# Fitting a nanobody to a helical patch on a DUF3907 family protein

The target is a DUF3907 family protein from Bacillaceae, and the binder is a nanobody, which must do its work with three short loops (CDR1 to CDR3). The patch it faces is built from helices and poses a mixed chemical problem. Nonpolar side chains offer grip to greasy groups, but acidic and basic residues sit among them, and each charge left without a partner may cost binding. A good loop residue therefore has to match its immediate neighbors. All structures and outcomes here are computed, not measured: each change in binding reflects how a structure prediction model scored that variant's interface.

Target sequence: MNEFMMGTQVQRIHSFLEEVIIQLEEYLNSVTIHTLLKEKPGDRVYYEGLFSNLRRLVVYCEEGLDASASVLQHDSFKMDIAEKVLYKIYHKCIIQYYSPRYNLWFEDLRISYPEESVIRFRQEPPDCFAELLRNVEGDFHGAREDLAEFETEYRHRRLSSKG

Starting nanobody: EVQLVESGGGLVQPGGSLRLSCTTSTSLFLIARAGWYRQAPGKQRELVASISFFGRTNYADSMKGRFTISRDNARNTVFLEMNNLTTEDTAVYYCNAEVFEVGLDTSDYWGQGTQVTVSS

Here is the predicted structure of the unmutated complex.
């Protein structure tokens, strides 16, 4: 992949992070576990875990946003730095969306896009939390597809250099 | 220079449907967001619908449920499917694209517009 194509890839990923951060933060600013449990019975410990994972995802996405912006704003485009940033975004943001800590929600590998959500929950989640994950699922799917070839090639280069 | 060419406008009866097409001279992979705007005589231009690079759509409230924006990357084309049209939908419809520049900047490009007229 040449510098121009990687540069536009970083631009697309930066734009993706901006959009999903807005959605995730808006949810966290407007919904609390207290309010949810006041309106409908649910498992407080499970809800606390879900929200903890969501906050963690937001932090990773914000770190990725800052790192991608730095790459794009630098006086000269640093190809090796851009690669490391994209790899980190792939694994810290995108993969963590599909496989968060403790797998409190997870990707059902038996299901295929584009028509059905692949996200499943260990227990019954708040309806609005499930809706949030579904609403951003297309963004994470698109970003994963965009980075799929890059991640495969980068992983191969790292493995080959150890040989 | 990015060029946007709209097509699919015309005259239609109330309750009818139209599909607008916007063909771009550049790859849709360079477009951060594409959209459709409309302007009726004497009115300000207003957003109808937009679609992000990865497919997130945004609709003006009055268009929800009646209009659908989509994109075909292979044909470098953005579509607006309009259903259940009323005379209030009569306007010139403009295609817009925000195209990535160097760094974090984007530039807006506009088509020449296509007339949609809804009348008996």
């Amino acid at each position: 992949m040449n510098e121009f194509m990687m540069g536009t890839q970083v631009q697309r990923i930066h734009s993706f992070l901006e959009e999903v951060i807005i959605q995730l933060e808006e949810y966290l600013n407007s919904v609390t576990i207290h309010t949810l449990l006041k309106e409908k019975p649910g498992d407080r410990v499970y809800y606390e875990g879900l929200f903890s994972n969501l906050r963690r995802l937001v932090v990773y996405c914000e770190e990725g946003l800052d790192a991608s912006a730095s790459v794009l704003q630098h006086d000269s485009f640093k190809m090796d730095i851009a690669e490391k940033v994209l790899y980190k975004i792939y694994h810290k943001c995108i993969i963590q969306y599909y496989s968060p800590r403790y797998n409190l929600w997870f990707e059902d590998l038996r299901i295929s896009y584009p028509e059905e959500s692949v996200i499943r929950f260990r227990q019954e989640p708040p309806d609005c939390f499930a809706e949030l994950l579904r609403n951003v699922e297309g963004d994470f799917h698109g970003a994963r597809e965009d980075l799929a070839e890059f991640e495969t090639e980068y992983r191969h280069r790292r493995l080959s250099s150890k040989g | 220079e990015v060029q946007l060419v709209e097509s699919g406008g015309g005259l239609v009866q109330p309750g009818g449907s139209l599909r607008l097409s916007c063909t771009t001279s550049t790859s849709l992979f360079l477009i951060a967001r594409a959209g459709w705007y409309r302007q009726a005589p004497g009115k300000q231009r207003e957003l109808v619908a937009s679609i992000s690079f990865f497919g997130r759509t945004n609709y003006a409230d009055s268009m929800k449920g009646r209009f659908t924006i989509s994109r075909d990357n292979a044909r470098n084309t953005v579509f607006l499917e309009m259903n259940n049209l009323t005379t209030e939908d009569t306007a010139v419809y403009y295609c817009n694209a925000e195209v990535f520049e160097v760094g974090l900047d984007t530039s807006d490009y506009w088509g020449q517009g296509t007339q949609v007229t809804v009348s008996s």

Residues are numbered sequentially along each chain, not by an antibody scheme.

In the starting model, binder F54 (CDR2) packed against target I13, F16, G142, A143 and D146, while binder L104 (CDR3) packed on H14, A69, L72 and Q73. Binder R33 (CDR1) and R56 (CDR2) formed salt bridges with target E19 and D139, respectively. The backbones of binder E101 and G103 hydrogen-bonded to target Q11. This design was the first baseline.

## 1. F53->E

Binder F53, in CDR2, packed on target R12. The F53->E substitution may render the binder far less potent at binding the target than the baseline, so the baseline stayed. The model found no settled position for E53. An acid near R12 sounds attractive on charge grounds, so the likelier problem is the loss of a nonpolar ring.

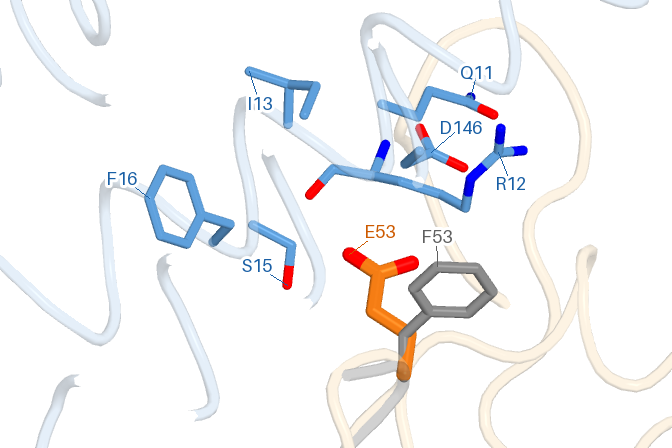
Close-up of F53->E laid onto the earlier pose, with target R12, S15 and F16 among the residues drawn; the old side chain is gray, the new one orange and the target blue. Dashes in these pictures mark polar contacts in a single prediction; the description keeps to bonds found in a majority of the models.

## 2. F29->I with G103->K

Binder F29 (CDR1) only grazed target R12, whereas G103 (CDR3) held Q11 through its backbone. The complex carrying both substitutions is likely much looser than with the baseline, which was kept. Neither new residue was placed with confidence. Lysine adds a long, charged side chain where glycine had none, a possible cause, but the pair cannot be separated.

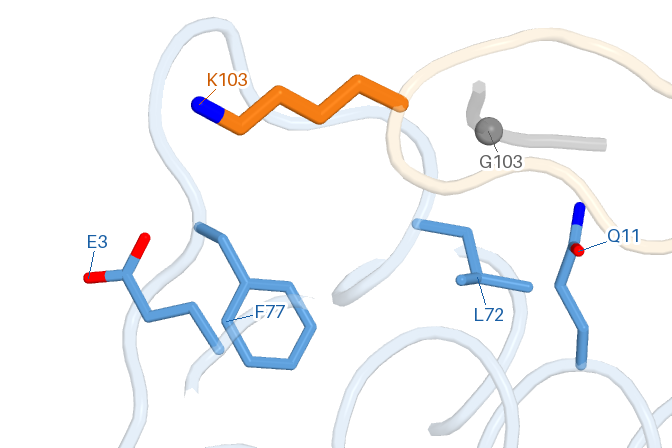
Close-up of G103->K, with target E3, Q11, L72 and F77 drawn.

## 3. F53->S with F100->Y

Binder F53 packed on target R12, and F100 (CDR3) on Q11 and R12. With both substitutions set against the baseline, the model's verdict was worse binding, and the baseline was unchanged. Neither S53 nor Y100 took up a reliable position. Serine gives up the whole ring at 53, which may account for part of the loss; the share due to Y100 is unknown.

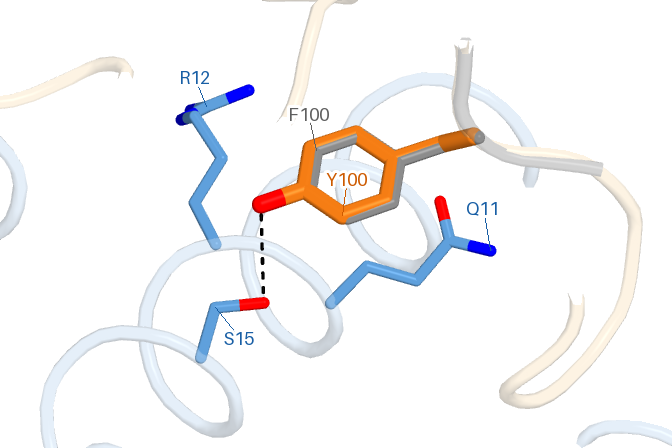
Close-up of F100->Y, with target Q11, R12 and S15 drawn.

## 4. L30->T with L104->W

Binder L30 (CDR1) lightly touched target F4 and T8, while L104 packed on H14, A69, L72 and Q73. In comparison to the baseline, this double mutant shows a large predicted loss of affinity for the target and was dropped. The model could not place either new side chain dependably. Threonine offers F4 less nonpolar surface, and tryptophan is far bulkier than leucine; either could be to blame.

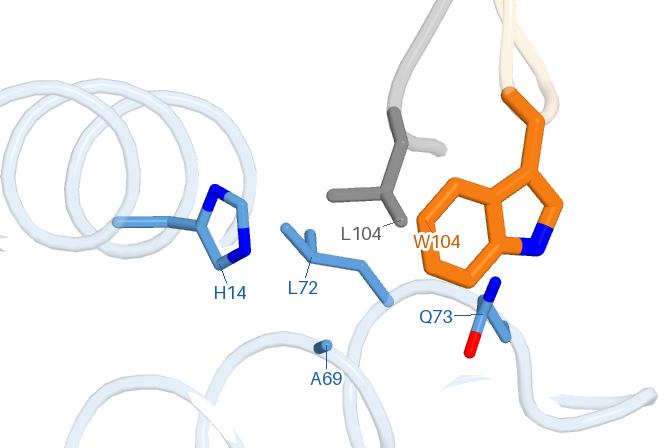
Close-up of L104->W laid onto the earlier pose, with target H14, A69, L72 and Q73 drawn.

## 5. F100->H with L104->Q

These substitutions replaced the ring packed on target Q11 and R12 and the leucine packed on H14, A69, L72 and Q73. With both in place, binding to the target drops sharply, per the model, and the baseline held. The new contacts were not resolved. Histidine is a smaller, more polar ring than phenylalanine, which may weaken packing, but L104->Q could matter as much.

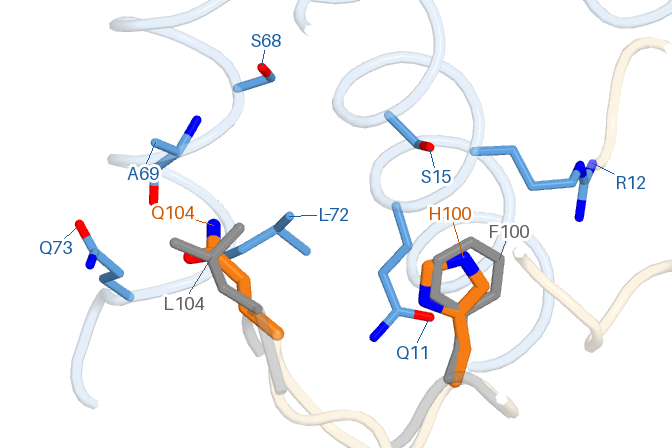
Close-up of F100->H and L104->Q laid onto the earlier pose, with target residues including Q11, R12, L72 and Q73 drawn.

## 6. F54->L with R56->N

Binder F54 packed on target I13, F16, G142, A143 and D146. Its neighbor R56 packed on Q23, bonded to the backbone of N135 and formed a salt bridge with D139. Judged against the baseline, the double mutant confers greatly diminished predicted binding and was set aside. Neither replacement had a trustworthy position. Asparagine is uncharged and cannot keep the salt bridge, while leucine lacks the ring; their shares remain unknown.

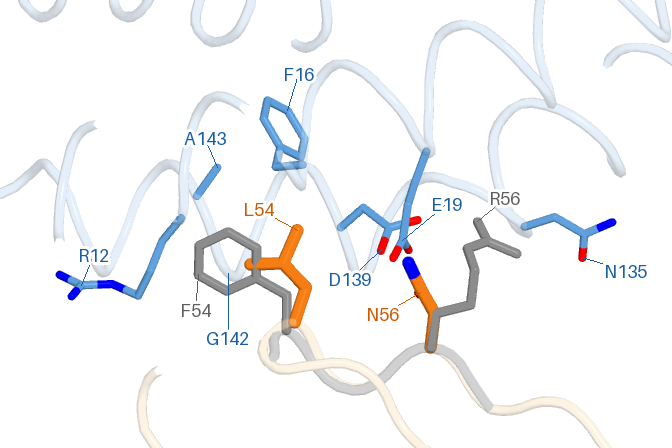
Close-up of F54->L and R56->N laid onto the earlier pose, with target residues including F16, E19, N135 and D139 drawn.

## 7. S52->R with E101->G

Binder S52 (CDR2) brushed target E19, and E101 bonded to Q11 through its backbone. Together, these substitutions may render the binder far more potent at binding the target than the baseline, and the mutant became the new baseline. R52 hydrogen-bonded to target S15, G101 kept the backbone bond, and R56 gained a bond to N135, although R33 lost its salt bridge with E19. The new polar contacts plausibly helped, but the two substitutions were not tested apart.

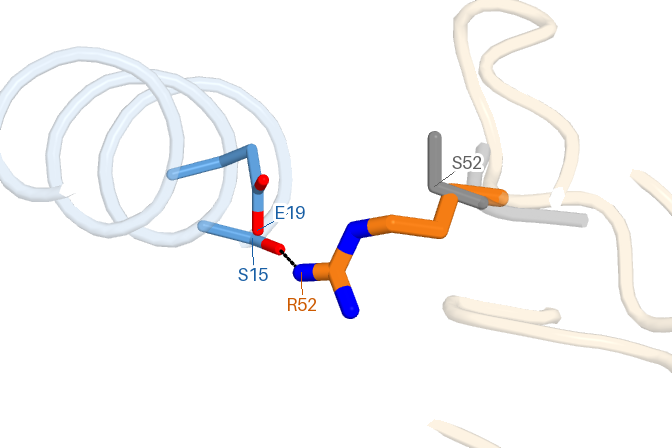
Close-up of S52->R, with target S15 and E19 drawn.

## 8. F53->Y

Binder F53 still packed on target R12. The complex bearing tyrosine here is likely much looser than with the baseline, which remained in place. Y53 kept the packing and even added a hydrogen bond to R12, but R56 lost its bond to N135. That lost bond may contribute, though it hardly seems enough to explain so large a drop. With the earlier results, it suggests that position 53 prefers a purely nonpolar ring.

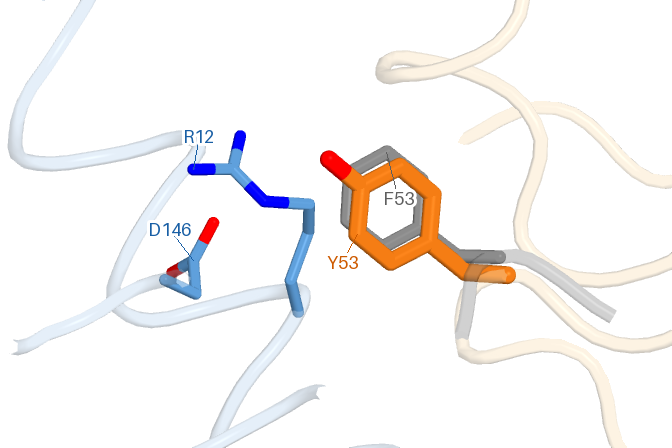
Close-up of F53->Y, with target R12 and D146 drawn.

## 9. F54->V with L104->I

Binder F54 covered target I13, F16, G142, A143 and D146, and L104 covered H14, A69, L72 and Q73. Set beside the baseline, this pair came out much worse by the model's estimate and was not kept. V54 and I104 both lacked a dependable placement. Valine is smaller than phenylalanine and has no ring, a likely handicap at 54, though I104 may share the blame.

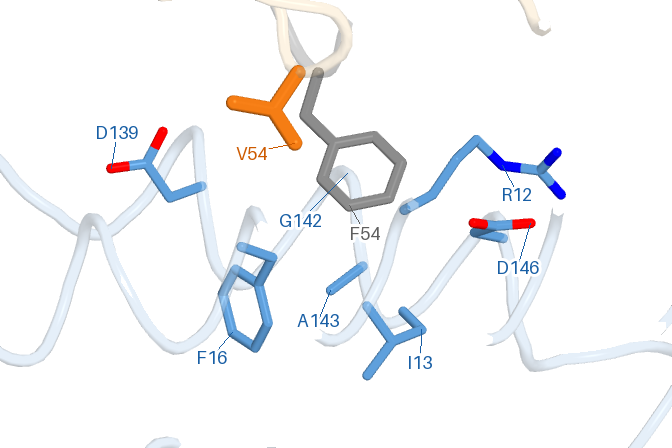
Close-up of F54->V, with target residues including R12, F16, D139 and D146 drawn.

## 10. G103->D with L104->E

Binder G103 made a backbone bond to target Q11, next to L104 on its H14, A69, L72 and Q73 surface. In comparison to the baseline, the mutant shows a large predicted loss of affinity, so the baseline carried on. Neither acid was modelled with confidence. Two adjacent negative charges replaced a bare glycine and a nonpolar side chain, a plausible but unseparated cause.

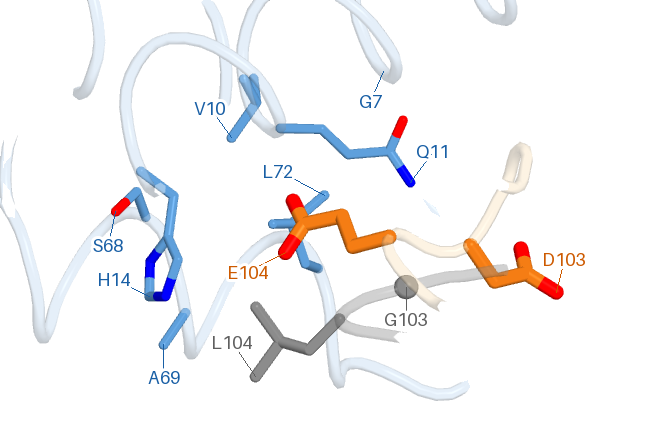
Close-up of G103->D and L104->E laid onto the earlier pose, with target residues including Q11, H14, A69 and L72 drawn.

## 11. L30->Y with A32->K

Binder L30 now packed on target F4 and T8; A32, also in CDR1, had no steady target contact. With both substitutions, binding to the target rises, per the model, and this mutant became the new baseline. Y30 kept the packing on F4 and T8, and K32 only skimmed S15. F29 gained packing on Q9 and a backbone bond to R12, while R52 lost its bond to S15, F54 its packing on I13 and R56 its packing on E19. An aromatic ring suits F4, but credit cannot be divided.

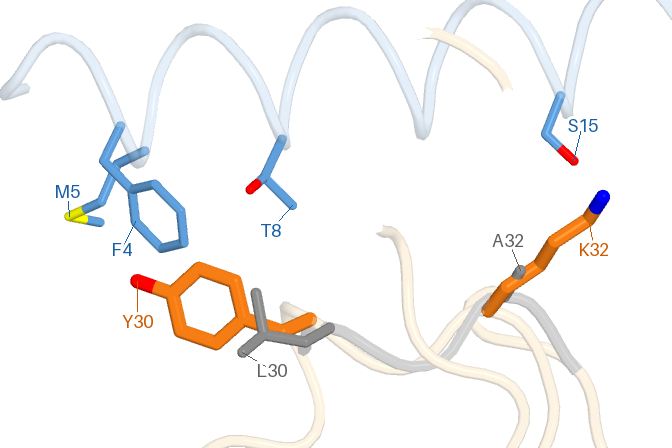
Close-up of L30->Y and A32->K, with target F4, M5, T8 and S15 drawn.

## 12. G101->D

Binder G101 bonded to target Q11 through its backbone. Judged against the baseline, G101->D confers much weaker predicted binding and was not carried forward. D101 had no reliable position. Aspartate adds a charged side chain where glycine has none, which may disturb this close backbone contact.

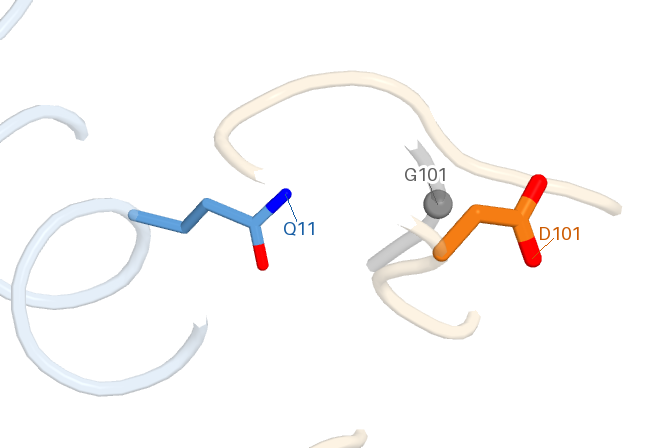
Close-up of G101->D laid onto the earlier pose, with target Q11 drawn.

## 13. G103->A

Binder G103 also reached target Q11 through its backbone. Alanine at this position may render the binder far less potent at binding the target than the baseline, which stayed. A103 was not placed confidently. Since alanine adds only a methyl group, even a small side chain seems unwelcome here.

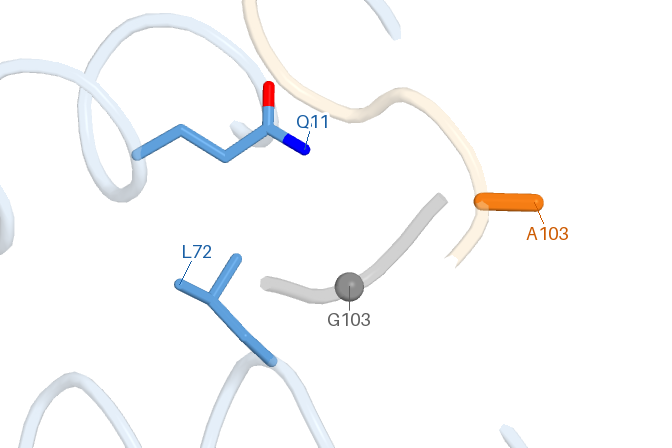
Close-up of G103->A laid onto the earlier pose, with target Q11 and L72 drawn.

## 14. L104->R

In the current baseline, binder L104 packed on target H14, L72 and Q73. The complex with arginine here is likely no different in strength from the baseline, which was retained. R104 still packed on H14 and L72. Its long side chain probably preserves enough contact to offset the added charge.

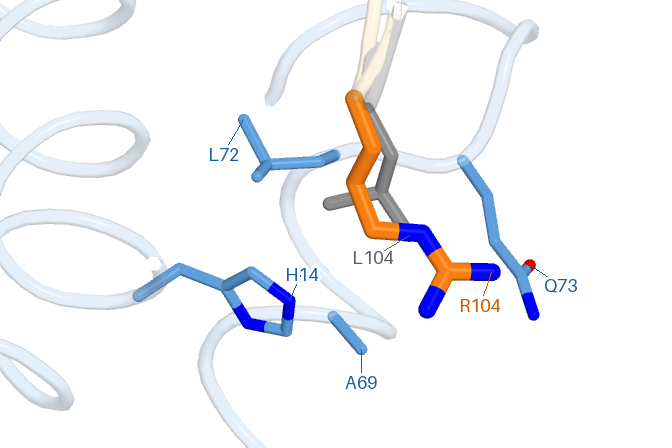
Close-up of L104->R, with target H14, A69, L72 and Q73 drawn.

## 15. F100->N with L104->D

Binder F100 packed on target Q11 and R12, and L104 on H14, L72 and Q73. Weighed against the baseline, the double mutant was predicted to be much worse and went no further. Neither new residue settled. Both are small and polar, so lost packing is a reasonable inference, with the shares unresolved.

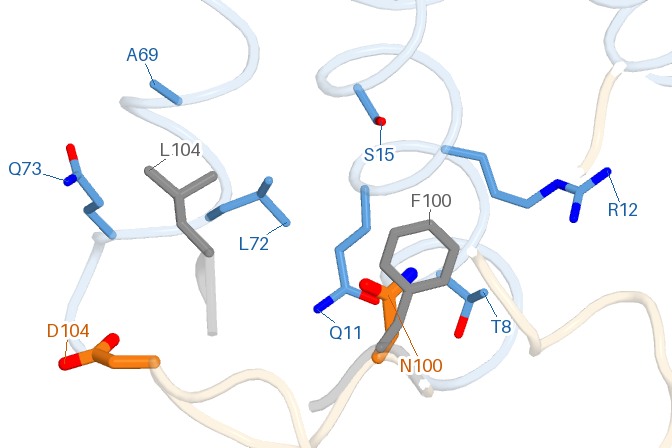
Close-up of F100->N and L104->D laid onto the earlier pose, with target residues including Q11, R12, L72 and Q73 drawn.

## 16. G101->L with L104->G

Binder G101 made its backbone bond to target Q11, and L104 packed on H14, L72 and Q73. In comparison to the baseline, this mutant shows a predicted loss of affinity and was rejected. L101 kept its backbone bond, but G104 merely brushed Q11 and G103 lost its own bond there. New packing by F100 on T8 and V102 on F4 evidently did not compensate. Removing the leucine side chain at 104 probably hurt, though L101 may have contributed.

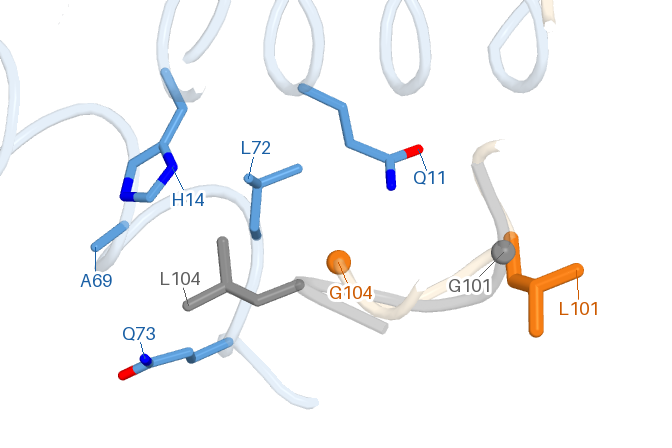
Close-up of G101->L and L104->G, with target Q11, H14, A69, L72 and Q73 drawn.

## 17. V102->R

Binder V102 (CDR3) made only slight contact with target Q11. With V102->R, binding to the target holds steady, per the model, and the baseline was left as it was. R102 touched Q11 just as lightly, so a side chain with so little contact probably has little influence.

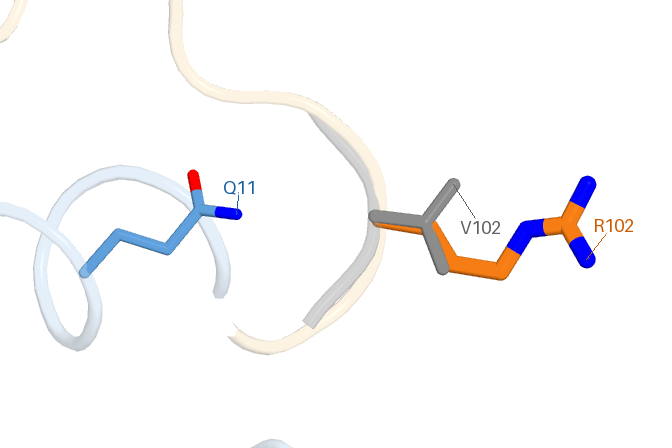
Close-up of V102->R, with target Q11 drawn.

## 18. F54->Y

Binder F54 packed on target F16, D139, G142, A143 and D146. Judged against the baseline, F54->Y confers improved predicted binding and was adopted. Y54 kept all that packing and added a hydrogen bond to D146. R56 regained packing on E19 and formed a salt bridge with it, while R52 exchanged its own E19 salt bridge for a bond to S15. Tyrosine probably succeeds by keeping the ring while giving D146 a polar partner.

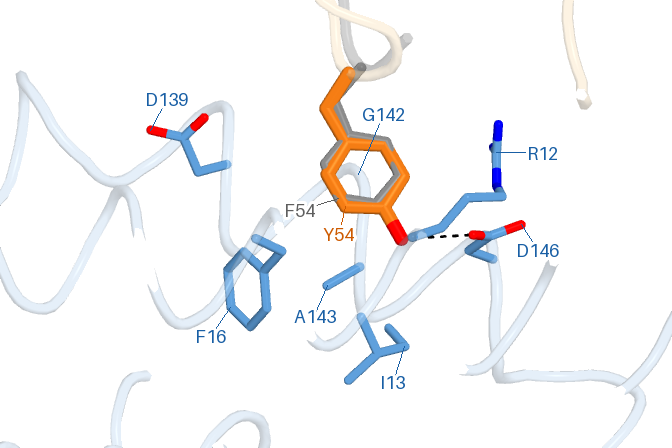
Close-up of F54->Y, with target residues including F16, D139, G142, A143 and D146 drawn.

## The final design

The last mutant was also the best overall, with predicted binding far better than the start. It carries L30->Y, A32->K, S52->R, F54->Y and E101->G.

Final nanobody: EVQLVESGGGLVQPGGSLRLSCTTSTSLFYIKRAGWYRQAPGKQRELVASIRFYGRTNYADSMKGRFTISRDNARNTVFLEMNNLTTEDTAVYYCNAEVFGVGLDTSDYWGQGTQVTVSS

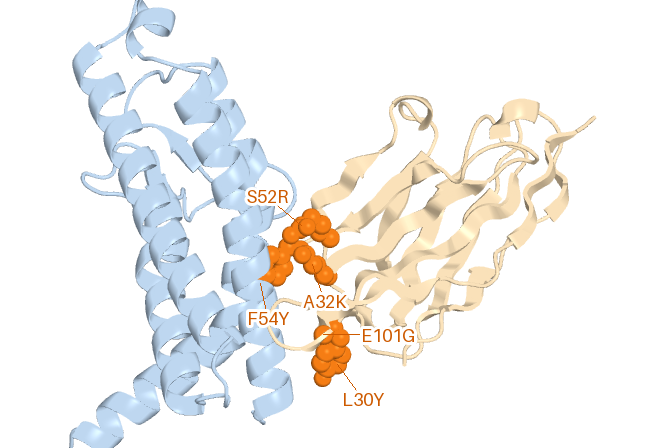
The whole final complex, with the target in pale blue, the binder in pale orange and the side chains that differ from the start as orange spheres.

## What this target wants from a binder

The predictions favor a CDR2 that combines rings with positive charge. Position 53 should stay phenylalanine, because glutamate and tyrosine each failed alone. Position 54 wants an aromatic ring, and tyrosine is best because it also satisfies target D146. Arginine at 56 answers E19, D139 and N135; its only replacement, asparagine, failed alongside a change at 54. Arginine at 52 looks useful near S15 and E19, but it arrived together with E101->G.

In CDR3, glycine is favored at 103, where even alanine was costly, and at 101, where aspartate was. Both positions hold target Q11 through their backbones. Position 104 needs a side chain with reach over H14 and L72: leucine and arginine scored alike, while the other replacements failed only in company. Phenylalanine at 100 is the safe choice, though its alternatives were never tested alone. Position 102 appears tolerant.

In CDR1, tyrosine at 30 suits F4 and T8, with its benefit still tied to A32->K. Above all, the predictions advise against acids at 53 and 101, any side chain at 103, and trading away the ring at 54.